# Fitting a minibinder to a nuclear transport factor 2 family protein

The site on this target, a nuclear transport factor 2 family protein from Pseudomonadota, posed a mixed chemical problem. Aliphatic and aromatic side chains lay among charged ones and exposed backbone, so a binder had to cover greasy surface without leaving polar groups stranded.

Target sequence: MPQLSAEQLVQGQLDAYNAHDLEGFLTFFSDDVRLYRPPATTPVLSGKAEFGHFYASERFNVPTLRAEVVKRMVAGNKVIDQELIFGLGEEPRQVMVVFEIKAGLIHGMWSFAADQEQG

Starting minibinder, 71 residues: VEYRRLTREQLRGQAPILIRLAAKRSPELVEELRRIREAIENGPEADLEEIQRELRAFRDKHFGDLMADIP

Computed backbone of the complex, before any changes:
Amino acid sequence: MPQLSAEQLVQGQLDAYNAHDLEGFLTFFSDDVRLYRPPATTPVLSGKAEFGHFYASERFNVPTLRAEVVKRMVAGNKVIDQELIFGLGEEPRQVMVVFEIKAGLIHGMWSFAADQEQG
Amino acid sequence: VEYRRLTREQLRGQAPILIRLAAKRSPELVEELRRIREAIENGPEADLEEIQRELRAFRDKHFGDLMADIP
């Protein structure tokens, strides 16, 4: 079977996310995937097992959860999505996510909030 | 928003994430999490909904800024 492109991998996990399909979602990630929230240097989620536990209990158990991609950039093994996440509060959450693909799987994620700058 | 109720196994899976994060901050946070983990392991089934709320409150209080930005 042909390998999925970086963009196809990221779109695949988004589609599984919006279907609340945990097993399908996890297939897009490497076993040692890490998610960071800079400037923190400790991974917020480390490894596929932590991804599975977090998404099962804090995302896919929210019946109204849905993510929408506003803009996407693709450069080699990197994809950057500007996302709106609905269902986690009264207002959608906006995040910017960088995905890094290695060996045909999502291996790294860096997530940034749409924070207000300080004057 | 109301989350679906979690099973004991699902709650058990969450605590190690928070313990790993807490270990980078303070031994006091690790000890509070160990108490919650003990409740997850040993509490009656009827308590699990309250234990779920307690774990979420702990996460929101101490790690909400980091965990909120997980997509």

All structures and binding changes described here were computed, not measured. Each mutant was made from the best design so far, called the working design, and compared with it. Swaps always refer to binder residues.

## 1. Positions 13, 14 and 17

Swapping glycine 13 to serine, glutamine 14 to leucine and isoleucine 17 to lysine was predicted to leave the binder far less able to bind. In the first helix, Gly13 had grazed target His53, Gln14 had hydrogen-bonded to target Ser57, and Ile17 had rested on target Leu45 and Glu50. The mutant could not be placed reliably. Losing a hydrogen bond or putting a charge beside Leu45 might have hurt, but the swaps could not be separated. The starting design stayed.

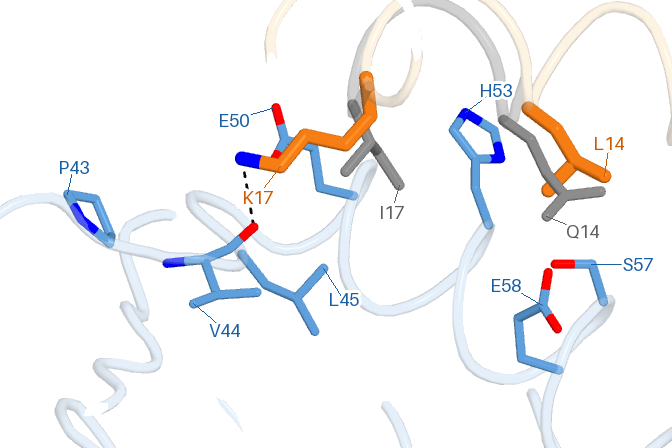
Isoleucine 17 to lysine and glutamine 14 to leucine near target Leu45, Glu50, His53 and Ser57, with old side chains gray, new ones orange and target residues blue. Each close-up shows one of several predicted models, with close polar atoms joined by dashes; the text goes by what most predictions agree on, which may be fewer bonds.

## 2. Positions 6 and 68

For leucine 6 to valine with alanine 68 to glycine, the computed outcome was positive for binding. Leu6, in the N-terminal loop, had leaned on target Ser57, whereas valine made no lasting contact. Gly68, in the third helix, kept alanine's backbone hydrogen bond to target Arg93. Glycine may have eased the backbone's fit, but the contacts did not explain the gain. Both swaps entered the working design.

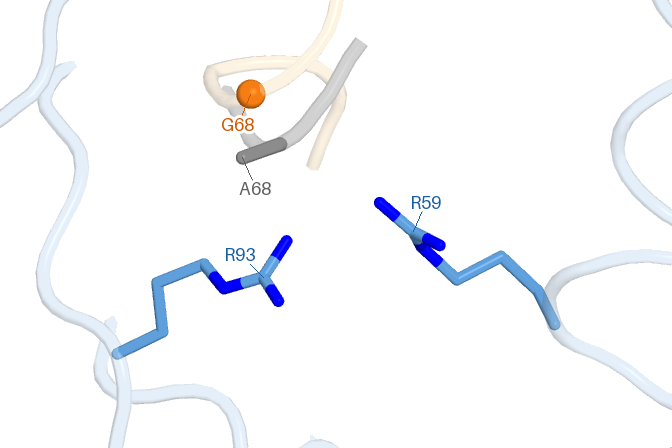
Alanine 68 to glycine, with target Arg59 and Arg93.

## 3. Positions 21, 24 and 68

Relative to the working design, leucine 21 to tyrosine, lysine 24 to methionine and glycine 68 to tyrosine together seemed, in the model, to strongly disfavor complex formation. Tyr21 packed against target Thr42, Pro43 and Val44, which leucine had only brushed, and added backbone hydrogen bonds there. Met24 still touched target Thr42.

However, Tyr68 lay against target Arg93 without the former hydrogen bond, and binder Ile70 lost target Leu45 and Tyr55. The added bulk may have unseated the C-terminal tail. The mutant was dropped.

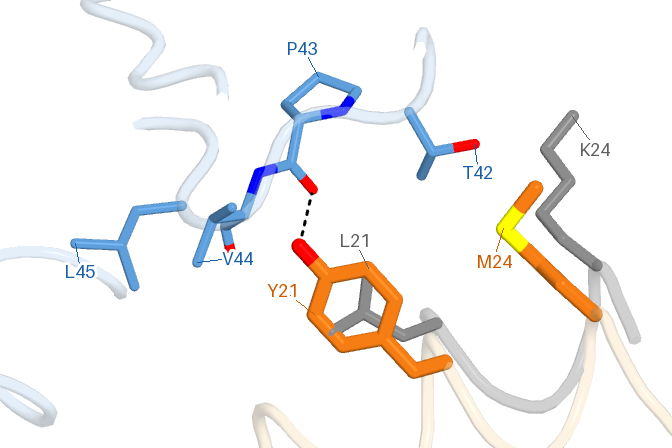
Leucine 21 to tyrosine and lysine 24 to methionine beside target Thr42, Pro43, Val44 and Leu45.

## 4. Position 56

What arginine 56 to histidine did to predicted binding was reduce it. From the third helix, Arg56 had formed a salt bridge with target Glu58 and a hydrogen bond to the backbone of target Ser57. Histidine, shorter and mostly neutral, hardly reached Glu58 in this mutant, which probably accounted for the loss. Arg56 was retained.

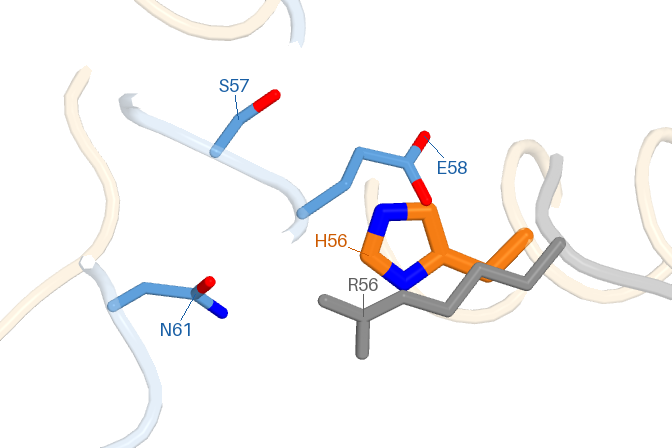
Arginine 56 to histidine, with target Ser57, Glu58 and Asn61.

## 5. Position 24

The lysine 24 to arginine mutant was expected to be about as able to bind as the working design. Lysine had rested on target Thr42, and arginine kept the charge while only skimming that residue. The contact apparently contributed little, and Lys24 stayed.

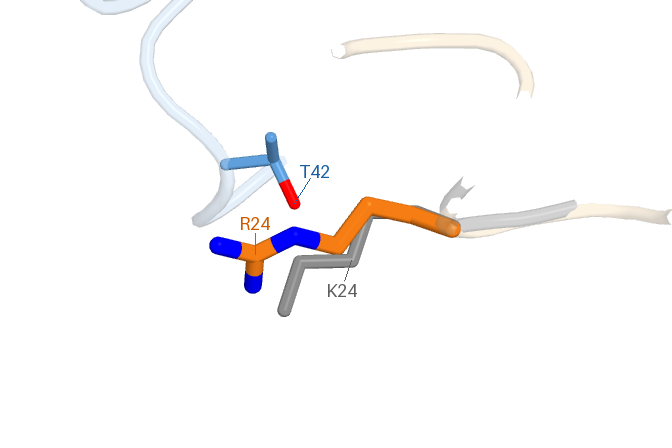
Lysine 24 to arginine beside target Thr42.

## 6. Position 20

For arginine 20 to serine, the computed outcome was strongly negative for binding. Arg20 had reached from the first helix to form a salt bridge with target Glu50 and hydrogen bonds to the backbone of target Pro43 and Val44. Serine merely touched Glu50, and the binder shifted, bringing its Pro16 and Ile17 against target His53. Arginine's long reach and multiple hydrogen-bond donors had probably fixed the helix in place. The swap was discarded.

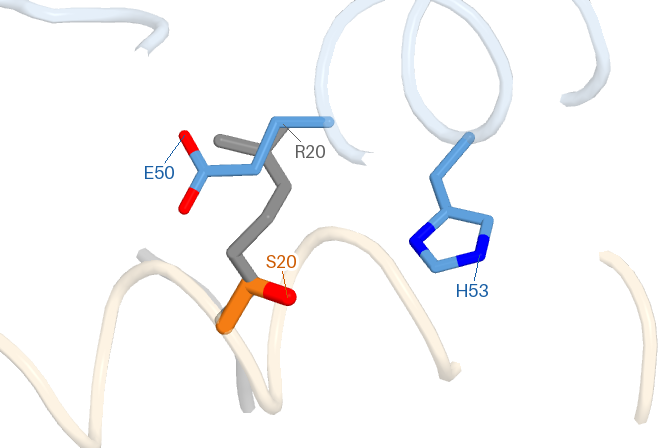
Overlay of arginine 20 to serine, with target Glu50 and His53.

## 7. Positions 5, 56 and 69

Relative to the working design, arginine 5 to proline, arginine 56 to histidine and aspartate 69 to tyrosine were together predicted to favor complex formation. Pro5 grazed target Asn61, where arginine had made no steady contact, and may have stiffened the loop. His56 gave up the salt bridge but this time hydrogen-bonded to target Glu58.

Near the binder's C-terminus, Asp69 had formed a salt bridge with target Arg37. Tyrosine instead lay across target Arg93, Val95 and Ala113, keeping the backbone hydrogen bond to target Ser111. A ring plausibly suited this partly nonpolar strand surface, though no swap could claim the gain alone. All three were carried forward, including the histidine that had been unfavorable by itself.

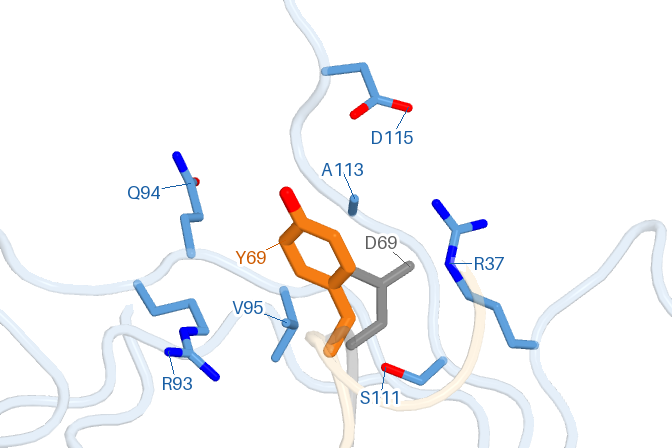
Aspartate 69 to tyrosine among target Arg37, Arg93, Val95, Ser111 and Ala113.

## 8. Positions 20 and 21

What arginine 20 to lysine with leucine 21 to alanine did to predicted binding was reduce it sharply. No dependable binding arrangement emerged. Lysine kept the charge, but its single amine may have been unable to span target Glu50 and the Pro43 and Val44 backbone as arginine had. Trimming Leu21, which lightly touched the same stretch, could also have contributed. Neither swap was kept.

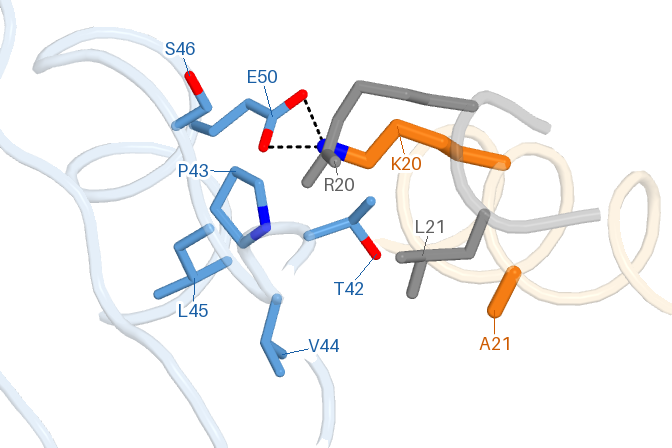
Arginine 20 to lysine and leucine 21 to alanine near target Thr42, Pro43, Val44 and Glu50.

## 9. Position 4

The arginine 4 to tyrosine mutant was predicted to be much less able to bind. Tyrosine preserved this loop residue's backbone pairing with target Asn61 and its packing on target Asn61 and Pro63. It lost the hydrogen bond to the backbone of target Phe60 and another to Asn61, while neighboring binder Tyr3 let go of target Glu58. Packing alone apparently could not replace arginine's polar grip, so Arg4 remained.

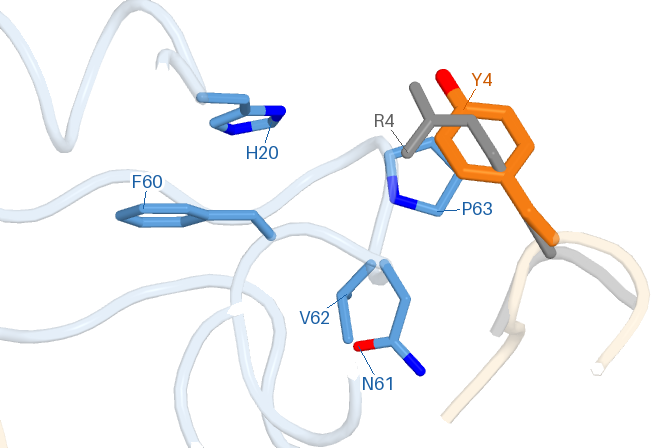
Arginine 4 to tyrosine, with target His20, Phe60, Asn61 and Pro63.

## 10. Positions 17 and 56

For isoleucine 17 to tyrosine with histidine 56 to arginine, the computed outcome was negative for binding. Tyr17 covered the same target residues as isoleucine: Leu45, Glu50 and Phe54. Arg56 regained its links to target Ser57 and Glu58, but binder Gln10 lost target Ser57 and binder Gln14 lost its hydrogen bond to target His53. The larger ring may have nudged the first helix, or arginine may have suited this background less well. The working design was unchanged.

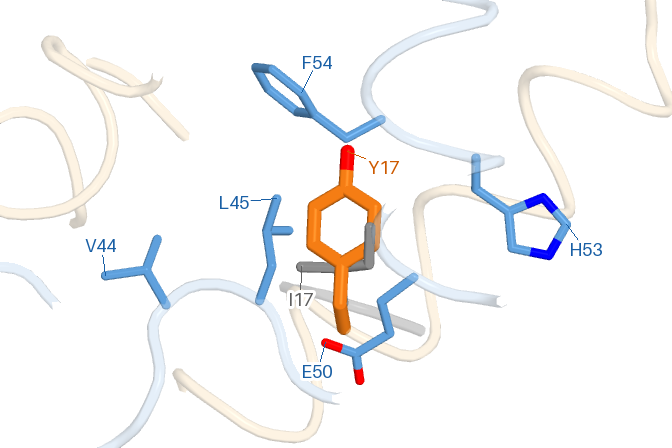
Isoleucine 17 to tyrosine near target Leu45, Glu50 and Phe54.

## 11. Positions 4 and 21

Relative to the working design, arginine 4 to serine with leucine 21 to phenylalanine was modelled as strongly disfavoring complex formation. The mutant's position on the target was uncertain. Serine was probably too short to reproduce Arg4's hold on the target loop from Phe60 to Pro63, and phenylalanine might have crowded target Val44 and its neighbors. Both swaps were set aside.

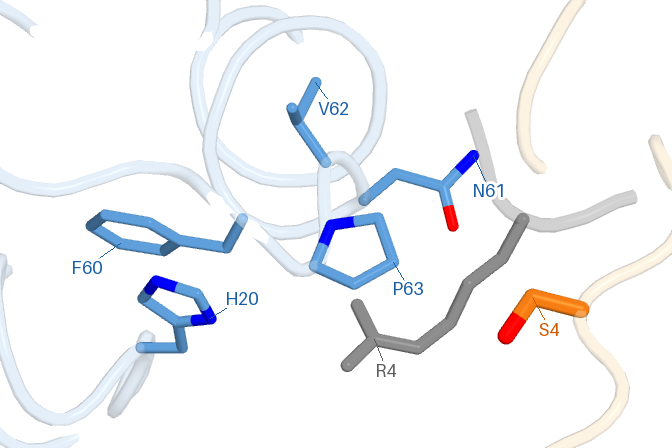
Overlay of arginine 4 to serine, with target His20, Phe60, Asn61 and Pro63.

## 12. Positions 1, 2 and 20

What valine 1 to isoleucine, glutamate 2 to tyrosine and arginine 20 to tryptophan did to predicted binding was reduce it greatly. Val1 had packed on target Val62 and Leu88, while Glu2 had only skirted target Asn61, Val62 and Pro63. No trustworthy complex emerged. Tryptophan could not supply Arg20's salt bridge to target Glu50, making it the likeliest cause, though an unproven one. The mutant was dropped.

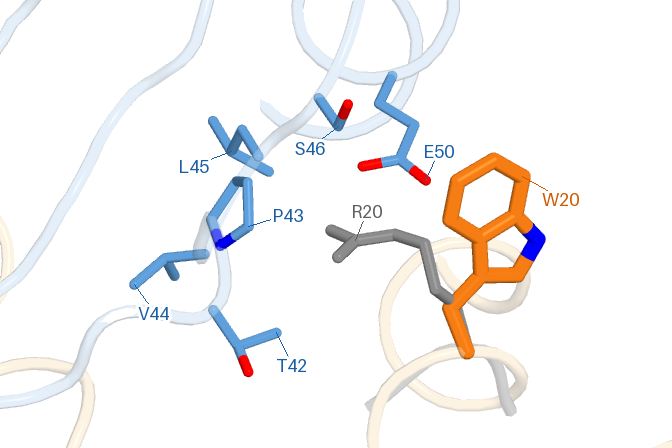
Overlay of arginine 20 to tryptophan, with target Pro43, Val44 and Glu50.

## 13. Positions 65 and 67

The mutant combining aspartate 65 to phenylalanine and methionine 67 to glutamine was expected to be far less able to bind. In the third helix, Phe65 packed on target Arg37, which aspartate had scarcely touched. Gln67 lost methionine's contact with target Phe54 and took over Gly68's backbone hydrogen bond to target Arg93, while binder Tyr69 left target Val95. Trading a nonpolar side chain for an amide may have helped this segment slip. Neither swap was adopted.

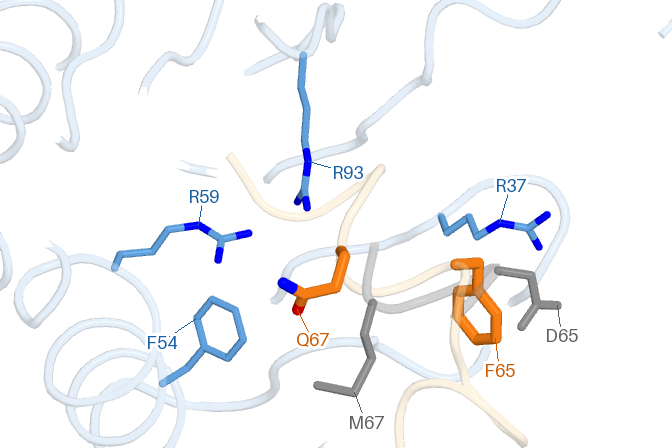
Overlay of methionine 67 to glutamine and aspartate 65 to phenylalanine, with target Arg37, Phe54, Arg59 and Arg93.

## 14. Positions 2 and 10

For glutamate 2 to methionine with glutamine 10 to phenylalanine, the computed outcome was strongly negative for binding. Met2 remained at the fringe of the target loop, and Phe10 rested on target Ser57 as glutamine had. Binder Gln14 lost its hydrogen bond to target His53, but the contacts did not account for so large a decline. The working design stood.

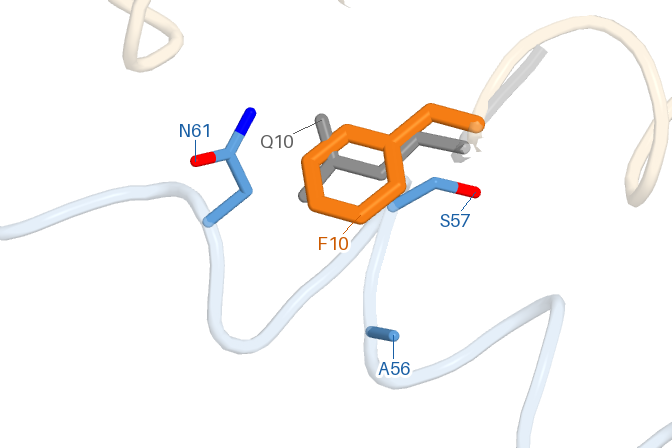
Glutamine 10 to phenylalanine near target Ala56, Ser57 and Asn61.

## 15. Position 24

Relative to the current working design, lysine 24 to arginine seemed to leave predicted complex formation unaffected. Here arginine both packed on target Thr42 and added a hydrogen bond to it. A bond at the rim of an interface competes with water, which may explain the absence of a benefit. Lys24 was kept.

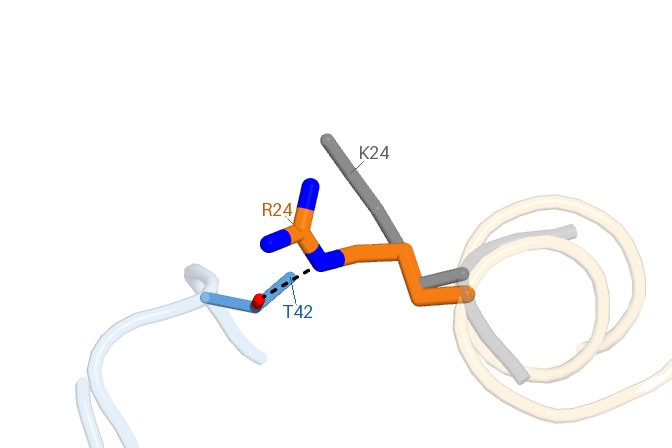
Lysine 24 to arginine, with target Thr42.

## 16. Position 14

What glutamine 14 to phenylalanine did to predicted binding was improve it. Gln14 had hydrogen-bonded to target Ser57 and the backbone of target His53. Phenylalanine surrendered those bonds and packed against target Phe54 and Glu58. Elsewhere, binder Leu21 settled onto target Val44, although binder Tyr3 lost target Glu58.

Ring-to-ring packing probably outweighed the lost polar contacts. Leucine had appeared here only in an unfavorable triple mutant, so it remained unclear whether other nonpolar residues would serve. Phe14 joined the working design.

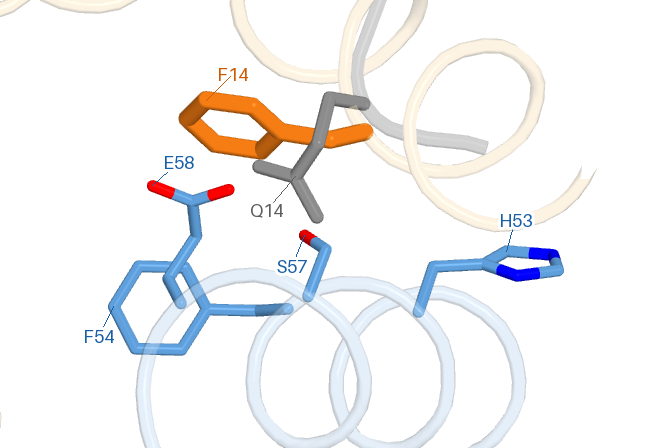
Glutamine 14 to phenylalanine among target His53, Phe54, Ser57 and Glu58.

## What this target wants from a binder

The best design carried Pro5, Val6, Phe14, His56, Gly68 and Tyr69. It was predicted to bind far better than the starting design, with a confidently modelled interface.

Final sequence: VEYRPVTREQLRGFAPILIRLAAKRSPELVEELRRIREAIENGPEADLEEIQRELHAFRDKHFGDLMGYIP

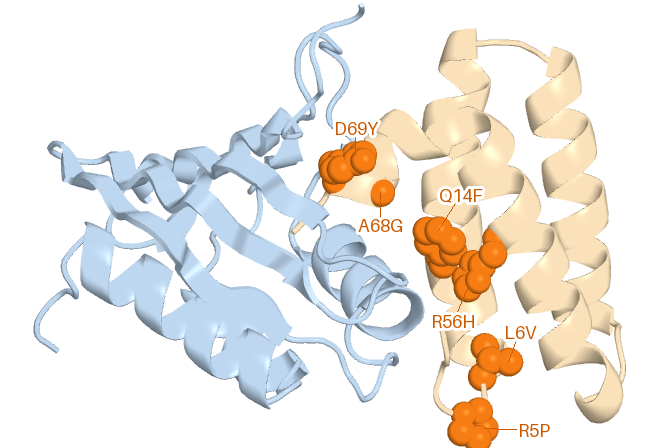
The whole final complex, with the target pale blue, the binder pale orange and side chains that differ from the start as orange spheres.

The predictions favored arginine at binder positions 4 and 20, where long, hydrogen-bonding side chains reached the target's backbone. Arg4 held the loop at target Phe60 and Asn61, and Arg20 linked target Pro43, Val44 and Glu50. Every mutant that replaced either fared much worse.

Between them, the predictions favored phenylalanine at binder position 14, alongside Ile17, against target Phe54. At the C-terminus, the best design had Gly68 bonded through its backbone to target Arg93, and Tyr69 over target Arg37, Val95 and Ala113, though each had arrived with other swaps. The untested binder residues Ile70 and Pro71 covered a nonpolar patch including target Leu35, Tyr55, Val97 and Met109.

Target Glu58 received a salt bridge from binder Arg59 and a hydrogen bond from binder His56, whose value appeared to depend on the accompanying swaps. Binder position 24 accepted lysine or arginine equally.

Besides preserving the two anchoring arginines, the predictions favored caution with large rings at binder positions 10, 17, 21, 65 and 68 and with a polar residue at 67, all seen only in unfavorable combinations. Added contacts at the rim did not reliably improve predicted binding, especially when established contacts were lost elsewhere.